Q: What surface of the target does this nanobody cover?

A: The target is a NUDIX domain-containing protein from the Terrabacteria group. The site spans a long loop, the strand that follows it, and nearby segments. All structures and outcomes here are computed predictions, with no measurement behind them.

Q: The target sequence is: MKKDYRKVYTNMCMVYNENGEILVELRLKGDWPGLTFPGGHIEDGEDPLNAVKREVKEETGLTISDVEFVDEFVWCNDEKNEYDIALLYRTKNYHGKLESSPEGPVFFVKVSEVNQHPFSTDFDKVLELMLSKPSKLHF

The starting nanobody is: EVQLVESGGGLVQPGGSLTLSCAASGFTFSIRDLAWYRQAPGKKRELVAFINRRGDTDYMDSVKGRFTISRDNAKNSVYLQMNSLRAEDTAVYYCAAILEESDSLSWGQGTLVTVSS

Modelled complex:
């Protein structure tokens, strides 16, 4: 990593079910328009698991539990001198009624059908990690 | 059966206007999030405009200020008013709704908009 770049910590969560469907958000605007996972910035001093539960609730209306850490994904933003470090989580344990935010629709899609939507940057690579078997935690 | 039927597409000159309509049936319209997507030749389908069940709206950056999404719950219809049309707005436009039982997106058949002089 470049030493003078600041690190920005975010999260992403793949909520999934036994029908091979994943919960996605299709963003209209911002730096990363297109299909993505629910998530956002981790606040200073916030526990990472509490942060991901908060973001999923805020963006989708769903309450999640039994959240598993999967991996991290790093984007380099040379324009801002930043690394965006996304902590990746997944869970099949959710309840509540799905409700889209004003920023775009949130919906379940079959993994086999994700290509029907435009991807946010590297969504395919993030999805590949999300679908991998559990690995040793490294943060 | 869920049906979404778009209409109002056609040929228009740059700077012109069109209103797209989508008639919906087979679901409870008033509690659904609705959207317009478009797909230009050789491009992936993209979200153009979104309106949730509470009436909040949002738009892709390139159409903001030119396009307006609206809904009429009494008529089970969603609309896209397109003003100041540009050649790059040429696409097939699709109406979409999120279905309650599956929480998945359902599409209409599409209506073609061609912006050409």
């Amino acid at each position: 990593m470049k030493k003078d770049y600041r690190k920005v910590y975010t999260n992403m969560c793949m909520v999934y079910n036994e029908n091979g469907e994943i919960l996605v958000e299709l963003r209209l605007k911002g730096d990363w328009p297109g299909l993505t996972f629910p998530g956002g910035h981790i606040e200073d001093g916030e526990d990472p698991l509490n942060a991901v539960k908060r973001e999923v609730k805020e963006e989708t209306g769903l309450t999640i539990s039994d959240v598993e850490f999967v991996d991290e994904f790093v984007w380099c933003n040379d324009e801002k001198n930043e690394y965006d470090i996304a902590l990746l989580y997944r869970t099949k344990n959710y309840h509540g009624k799905l409700e889209s935010s004003p920023e775009g629709p949130v919906f379940f899609v079959k993994v086999s059908e994700v290509n029907q939507h435009p991807f946010s940057t590297d969504f395919d690579k993030v999805l590949e990690l999300m679908l991998s078997k559990p690995s040793k935690l490294h943060f | 059966e869920v049906q979404l039927v778009e209409s109002g597409g056609g040929l228009v000159q740059p700077g012109g206007s069109l209103t797209l309509s989508c008639a919906a049936s087979g679901f409870t319209f008033s509690i659904r999030d609705l959207a317009w997507y478009r797909q230009a030749p050789g491009k992936k389908r993209e979200l153009v405009a979104f309106i949730n069940r509470r009436g909040d709206t949002d738009y892709m950056d390139s159409v903001k200020g030119r396009f307006t999404i609206s809904r009429d719950n009494a008529k089970n219809s969603v609309y896209l008013q397109m003003n100041s049309l540009r050649a790059e707005d040429t696409a097939v436009y699709y109406c979409a709704a999120i279905l309650e039982e599956s929480d998945s997106l359902s599409w209409g058949q599409g209506t073609l908009v061609t912006v050409s002089s």

Numbering runs sequentially along each chain, with no antibody scheme. Every substitution is made in the binder, on the best design so far, which is the baseline.

The start has no reliable pose, so the contacts of Phe50 in CDR2 and Leu105 in CDR3 are unknown. Is F50Q+L105Y likely to strengthen binding?

A: No, it probably weakens it. The pose stays uncertain, and neither substitution can be singled out.

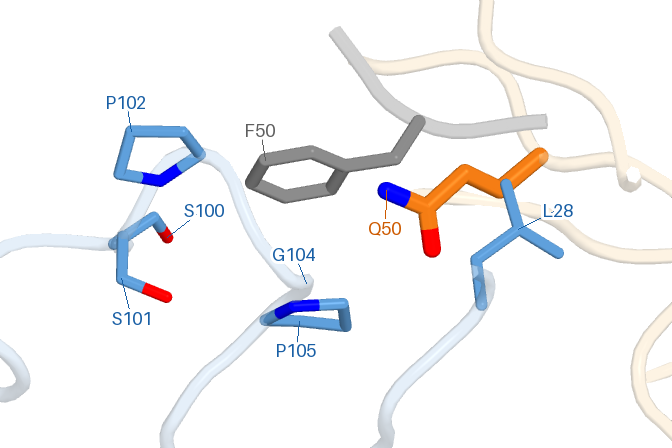
F50Q is shown near target Leu28, Ser100 and Pro105, with the old side chain gray, the new one orange and target residues blue. Here and below, any dashes link polar atoms that lie close in one sampled model; the text goes by what most predictions agree on, which may be fewer bonds.

Q: Glu101 and Asp103 in CDR3 have no known partners either. Give me a call on E101S+D103G: keep, cut, or indifferent?

A: Indifferent; predicted binding is flat. Removing both negative charges leaves the placement unresolved, and the baseline stands.

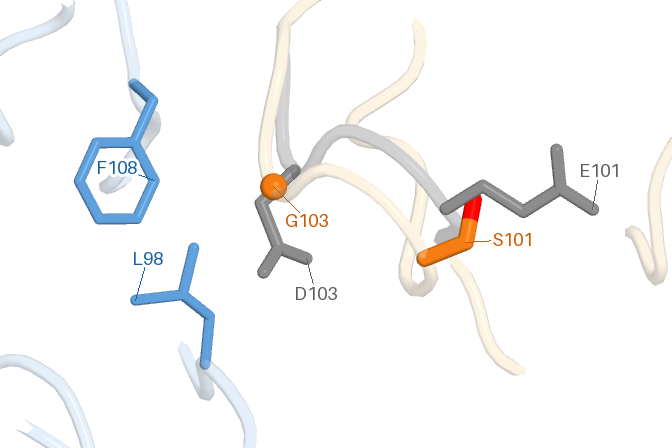
E101S+D103G is shown with target Leu98 and Phe108.

Q: Asp33 in CDR1 is also unplaced. If the baseline acquires D33N, which direction would binding move?

A: Downward, most likely. Asparagine keeps the size but drops the charge, so the acid may matter, though there is no dependable pose to show why.

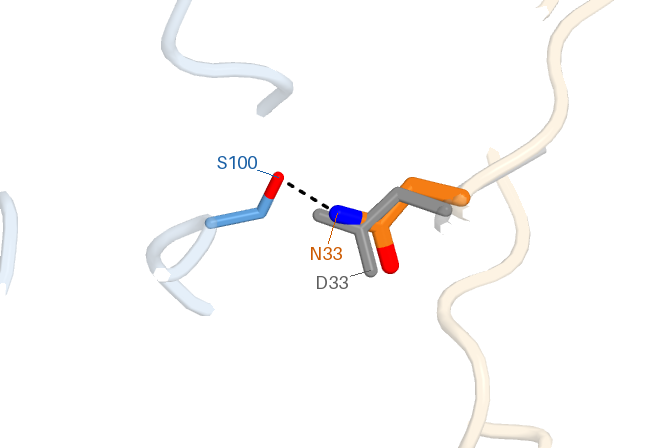
D33N is shown with target Ser100.

Q: With Phe50's partners still unknown, is F50Q alone likely to strengthen binding?

A: No, it probably weakens it. The pose remains unsettled, but a flexible polar amide may be a poor replacement for an aromatic ring.

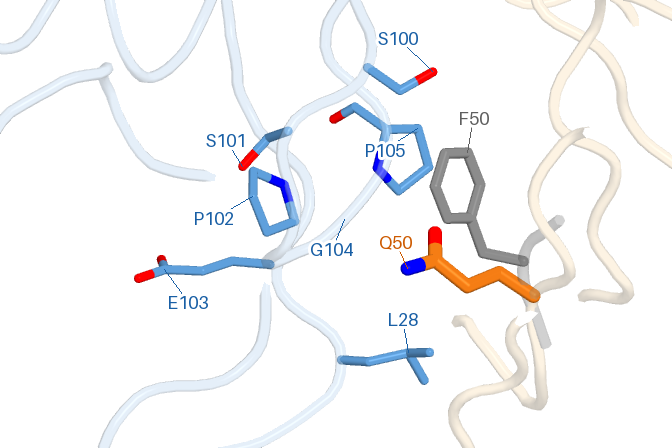
F50Q is shown with target Leu28 and Ser100 through Pro105.

Q: What is your call on F50L+N52D, at two CDR2 positions without established contacts?

A: Cut; predicted binding worsens. This variant loses the ring and adds an acid, and without a clear pose either could be responsible.

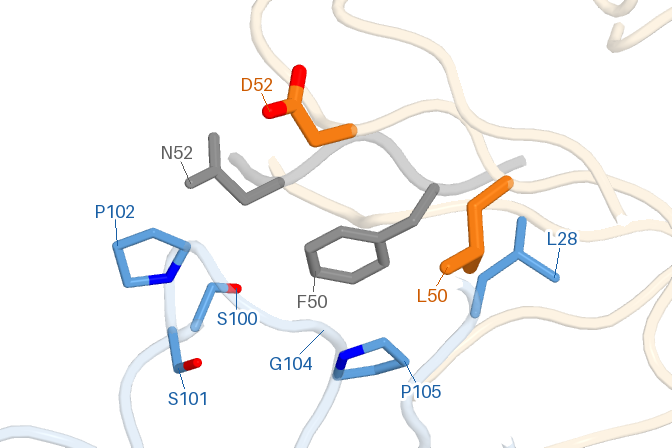
F50L+N52D is shown with target Ser100, Pro102 and Pro105.

Q: Tyr59 in CDR2 has no assigned partner. Where would Y59G move binding?

A: Probably nowhere. Losing the whole side chain seems tolerated, though that says little while the placement is uncertain. The start remains the baseline.

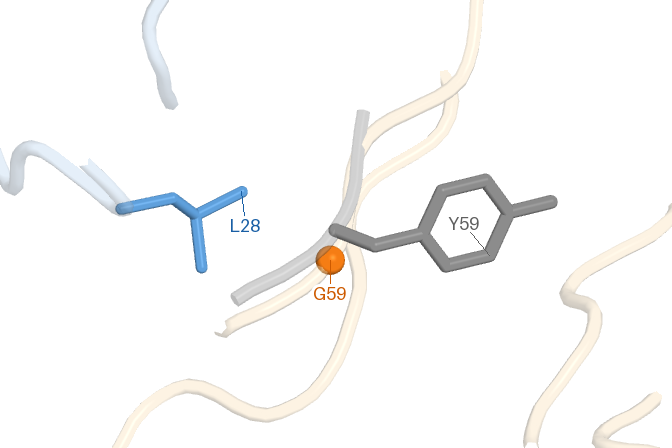
Y59G is shown with target Leu28.

Q: Back in CDR3, Leu105 still has no defined contacts. Is L105W likely to strengthen binding?

A: Yes, likely, and this variant becomes the baseline. A credible pose emerges, with Trp105 resting against target Pro105 and Phe107. Its broad ring plausibly helps seat CDR3 on that nonpolar patch.

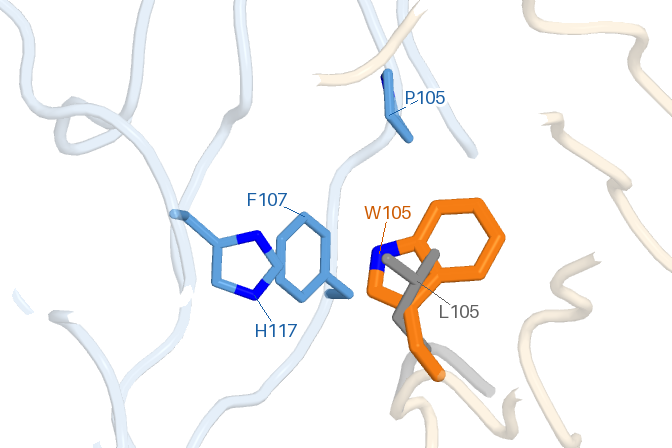
L105W is shown with target Pro105, Phe107 and His117.

Q: Trp105 covers that patch, while Asp103 touches target Leu98 and Phe108 and shares a backbone hydrogen bond with the latter. Keep, cut, or indifferent on D103G+W105L?

A: Indifferent; computed binding is about level, so the baseline holds. Gly103 retains the backbone bond, which needs no side chain. Leu105 touches target Phe107, and binder Ile98 now meets target Pro105 and Phe107, perhaps compensating for the lost ring. Tryptophan is apparently not the only way to cover the patch.

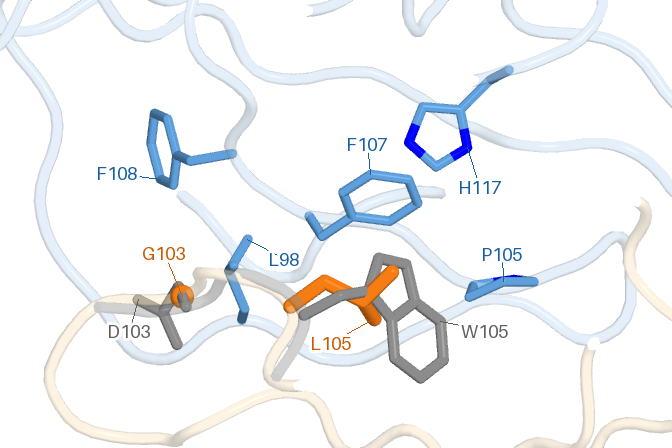
D103G+W105L is shown with target Leu98, Pro105, Phe107 and Phe108.

Q: Arg53 in CDR2 lies near another positive charge, target Lys97. Which way would R53D move binding?

A: Sharply downward, most likely, and the pose becomes unreliable. Relieving one repulsion looks attractive, but the same target loop carries Glu99, which may favor arginine and repel aspartate.

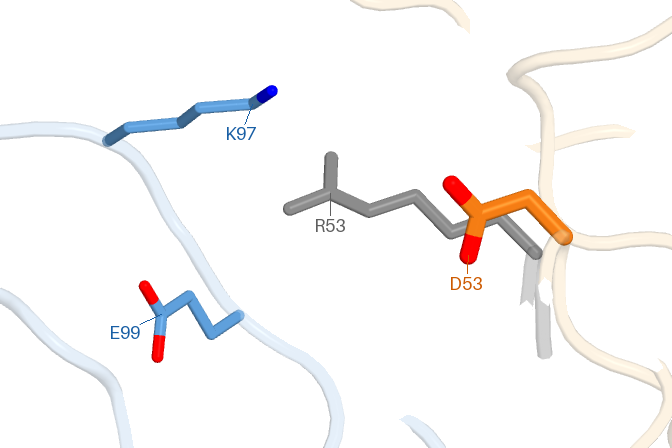
R53D is shown with target Lys97 and Glu99.

Q: Asp58 in CDR2 lies against target Leu28 and Lys29, forming a salt bridge with the lysine. Is D58N likely to strengthen binding?

A: Yes, likely, and it joins L105W in the baseline. Asn58 gives up the salt bridge, stays against target Leu28, and hydrogen bonds to the backbone of target Pro102 and Glu103. An amide can donate hydrogen bonds to backbone carbonyls where a carboxylate cannot, which may explain the gain.

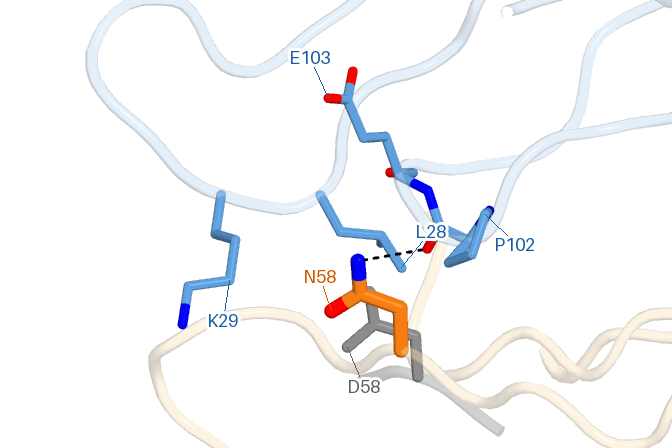
D58N is shown with target Leu28, Lys29, Pro102 and Glu103.

Q: Nearby Asn52 makes no consistent contact with the target. What is your call on N52D alone?

A: Cut; predicted binding worsens greatly. Asp52 finds no steady partner either, but binder Phe50 loses target Gly104, and binder Arg54 loses its salt bridge to target Glu99. The added charge may disturb how CDR2 sits against this acid-bearing loop.

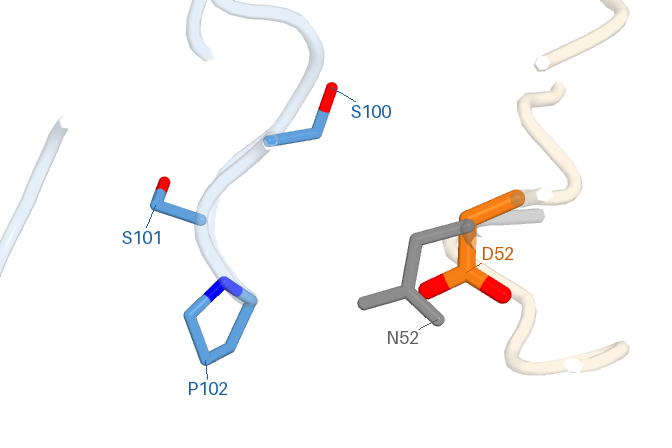
N52D is shown with target Ser100, Ser101 and Pro102.

Q: Ser104 in CDR3 only grazes target Phe107 and Phe108. If the baseline acquires S104T, where would binding go?

A: Probably nowhere. Thr104 sits more snugly against target Phe108, but one extra methyl group seems too little to matter, and it is not carried forward.

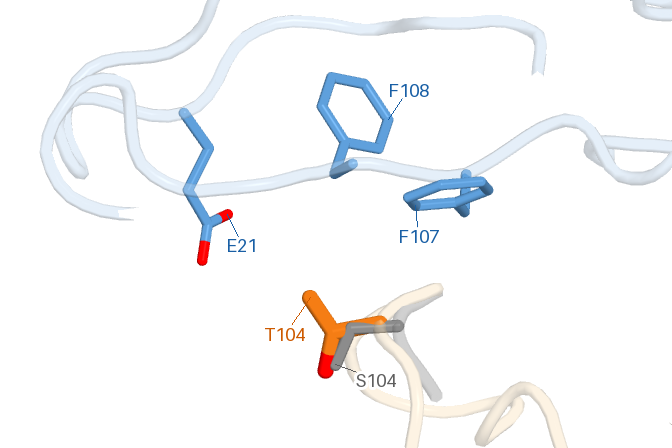
S104T is shown with target Glu21, Phe107 and Phe108.

Q: So Ser104 still makes only glancing contact, and Trp105 lies on target Pro105 and Phe107. Is S104R+W105L likely to strengthen binding?

A: Yes, by a large predicted margin, and both enter the baseline. Arg104 lies along target Glu21, Phe108 and Lys110 and forms salt bridges with target Glu21 and Glu113, which plausibly outweigh the lysine's like charge. Leu105 touches target Phe107 and His117. In CDR1, Arg32 gains contact with target Leu98 and hydrogen bonds to target Ser100 and the Val106 backbone. The salt bridges are a tempting explanation, but this variant does not separate the two substitutions.

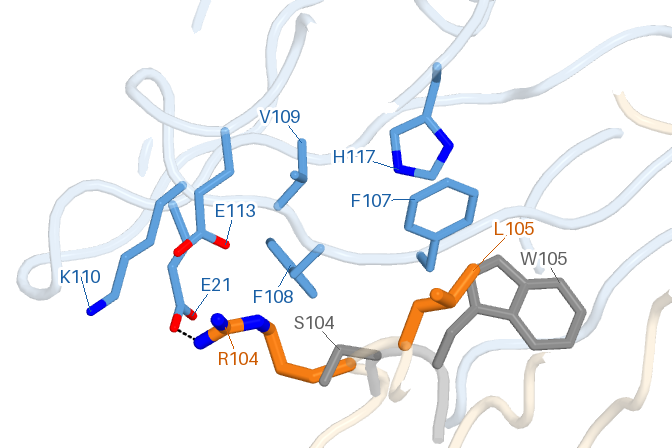
S104R+W105L is shown with target Glu21, Phe107, Phe108, Lys110, Glu113 and His117.

Q: In CDR3, Ile98 and Leu105 both touch target Phe107, and the leucine also reaches target His117. Keep, cut, or indifferent on I98V+L105I?

A: Cut; modelled binding falls steeply. Both new residues still meet target Phe107, but position 105 loses target His117. Binder Arg32 loses its new contacts, although binder Asp103 gains target Phe108. Side-chain shape seems to matter beyond hydrophobicity, at one position or both.

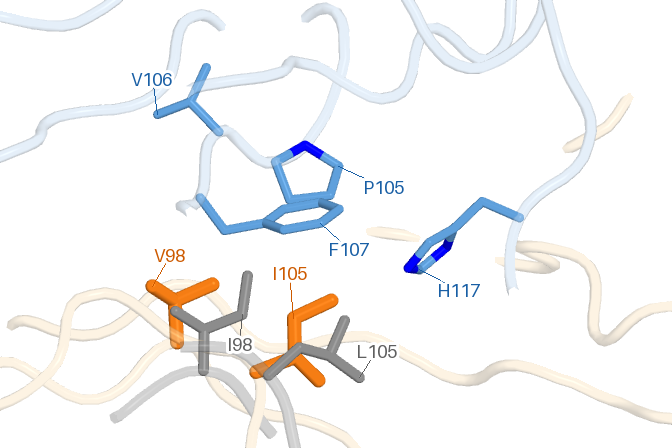
I98V+L105I is shown with target Pro105, Val106, Phe107 and His117.

Q: Phe50 now rests on target Ser100, Gly104 and Pro105. Which direction would F50L move binding?

A: Far downward, most likely. Leu50 keeps target Gly104 and Pro105 but loses Ser100, and the binder's Arg32 contacts go too. New contacts from binder Asn58 to target Lys29 and binder Asp103 to target Phe108 do not make up for it. Since glutamine also fares worse here, the flat ring probably fits this loop better than either.

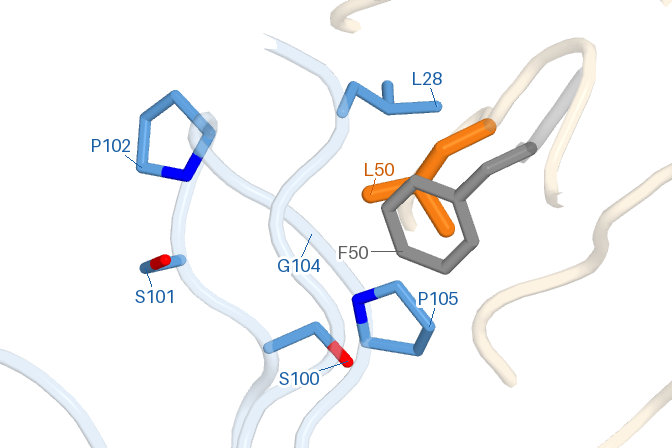
F50L is shown with target Ser100, Gly104 and Pro105.

Q: Asp56 in CDR2 leans on target Pro102. Is D56S likely to strengthen binding?

A: No, it is probably neutral, and the baseline stays. Ser56 only brushes the proline. Binder Arg32 loses target Leu98 and binder Arg54 loses its bond to the target Ser100 backbone, while binder Arg53 no longer crowds target Lys97. These changes may be minor or may cancel.

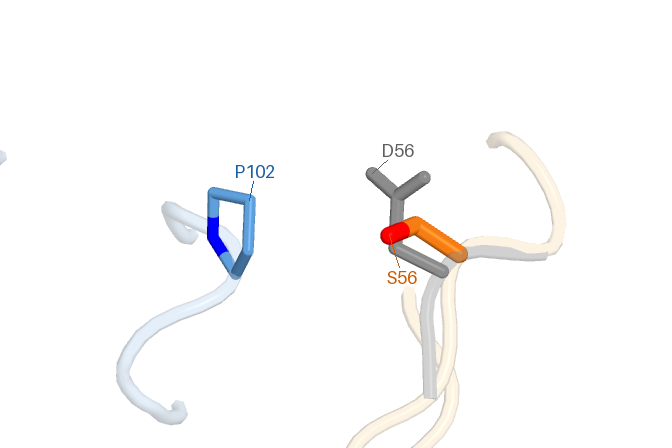
D56S is shown with target Pro102.

Q: Ile98 touches target Phe107, while Asp103 touches target Leu98 and bonds backbone to backbone with target Phe108. What is your call on I98L+D103E?

A: Cut; binding is expected to worsen greatly. Those contacts survive, and binder Glu103 adds packing against target Phe108. However, binder Arg32 loses its hydrogen bonds, and framework Tyr37 loses its bond to target His117. Altered branching or the longer acid may shift the binder enough to disturb contacts elsewhere.

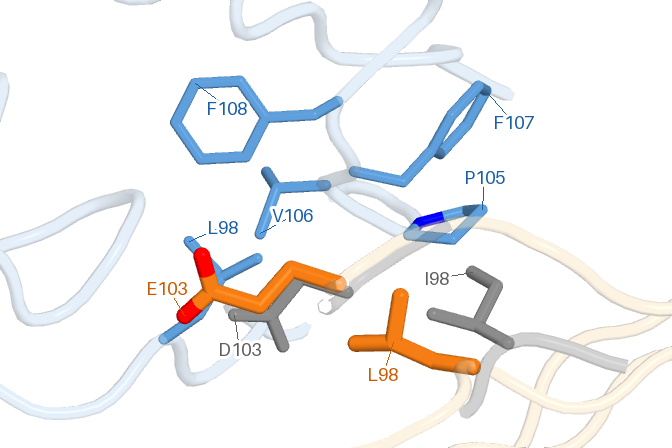
I98L+D103E is shown with target Leu98, Phe107 and Phe108.

Q: Tyr59 bonds through its backbone to target Lys29, and Arg104 bridges target Glu21 and Glu113. Where would Y59F+R104L move binding?

A: Downward, most likely. Leu104 still touches target Glu21 and Phe108 but cannot form salt bridges, while Phe59 loses the backbone bond and just skims target Leu28. Binder Ile98 gains target Pro105, and binder Arg53 loses a bond to the target Leu98 backbone. The missing charge is a plausible cause, though Y59F may contribute.

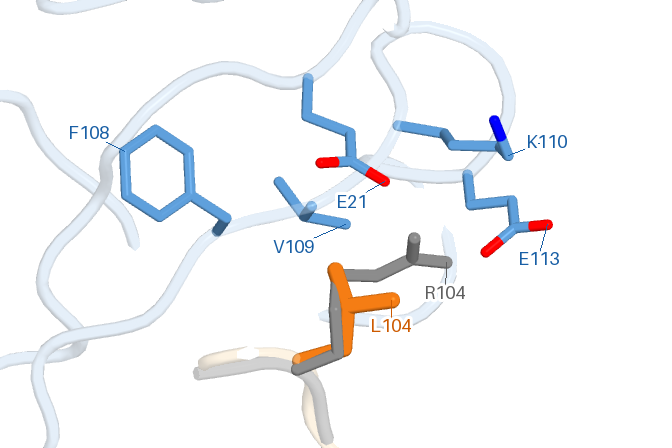
R104L is shown with target Glu21, Phe108, Lys110 and Glu113.

Q: Which design comes out best overall?

A: The one carrying D58N+S104R, with position 105 back at its original leucine. It has a confidently modelled interface and is predicted to bind far better than the start.

Its sequence is: EVQLVESGGGLVQPGGSLTLSCAASGFTFSIRDLAWYRQAPGKKRELVAFINRRGDTNYMDSVKGRFTISRDNAKNSVYLQMNSLRAEDTAVYYCAAILEESDRLSWGQGTLVTVSS

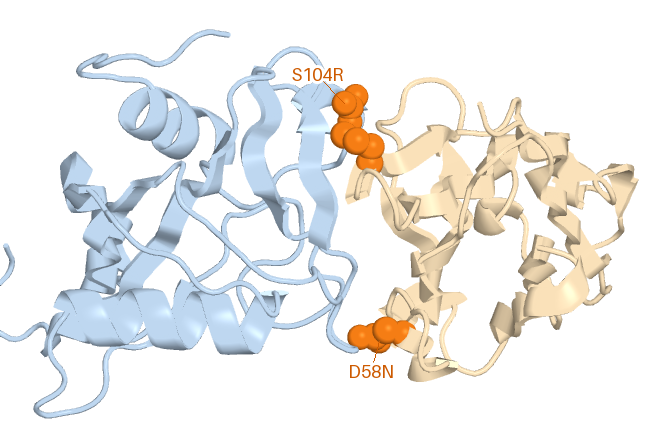
The whole final complex is shown with the target pale blue, the binder pale orange and side chains that differ from the start as orange spheres.

Q: What does this target want from a binder?

A: Along the target's long loop, the predictions favor an aromatic ring at binder position 50, surrounded by hydrogen-bonding groups. Neutral Asn52 and Asn58 reach the target backbone, Arg32 and Asp33 bond to target Ser100, and Arg53 and Arg54 pair with target Glu99.

Along the strand, they favor binder Ile98 and Leu105 against target Phe107, a backbone bond from binder position 103 to target Phe108, and a long positive side chain at 104 that reaches target Glu21 and Glu113. Framework Tyr37, Leu47 and Trp107 add contacts, though no variant tests them. Binder position 56 appears more forgiving.

The predictions argue against acids at binder positions 52, 53 and 58, against neutralizing Asp33, and against trading Phe50 for leucine or glutamine. They also discourage the seemingly conservative pairs I98V+L105I and I98L+D103E, which preserve most local contacts while losing hydrogen bonds elsewhere in the interface.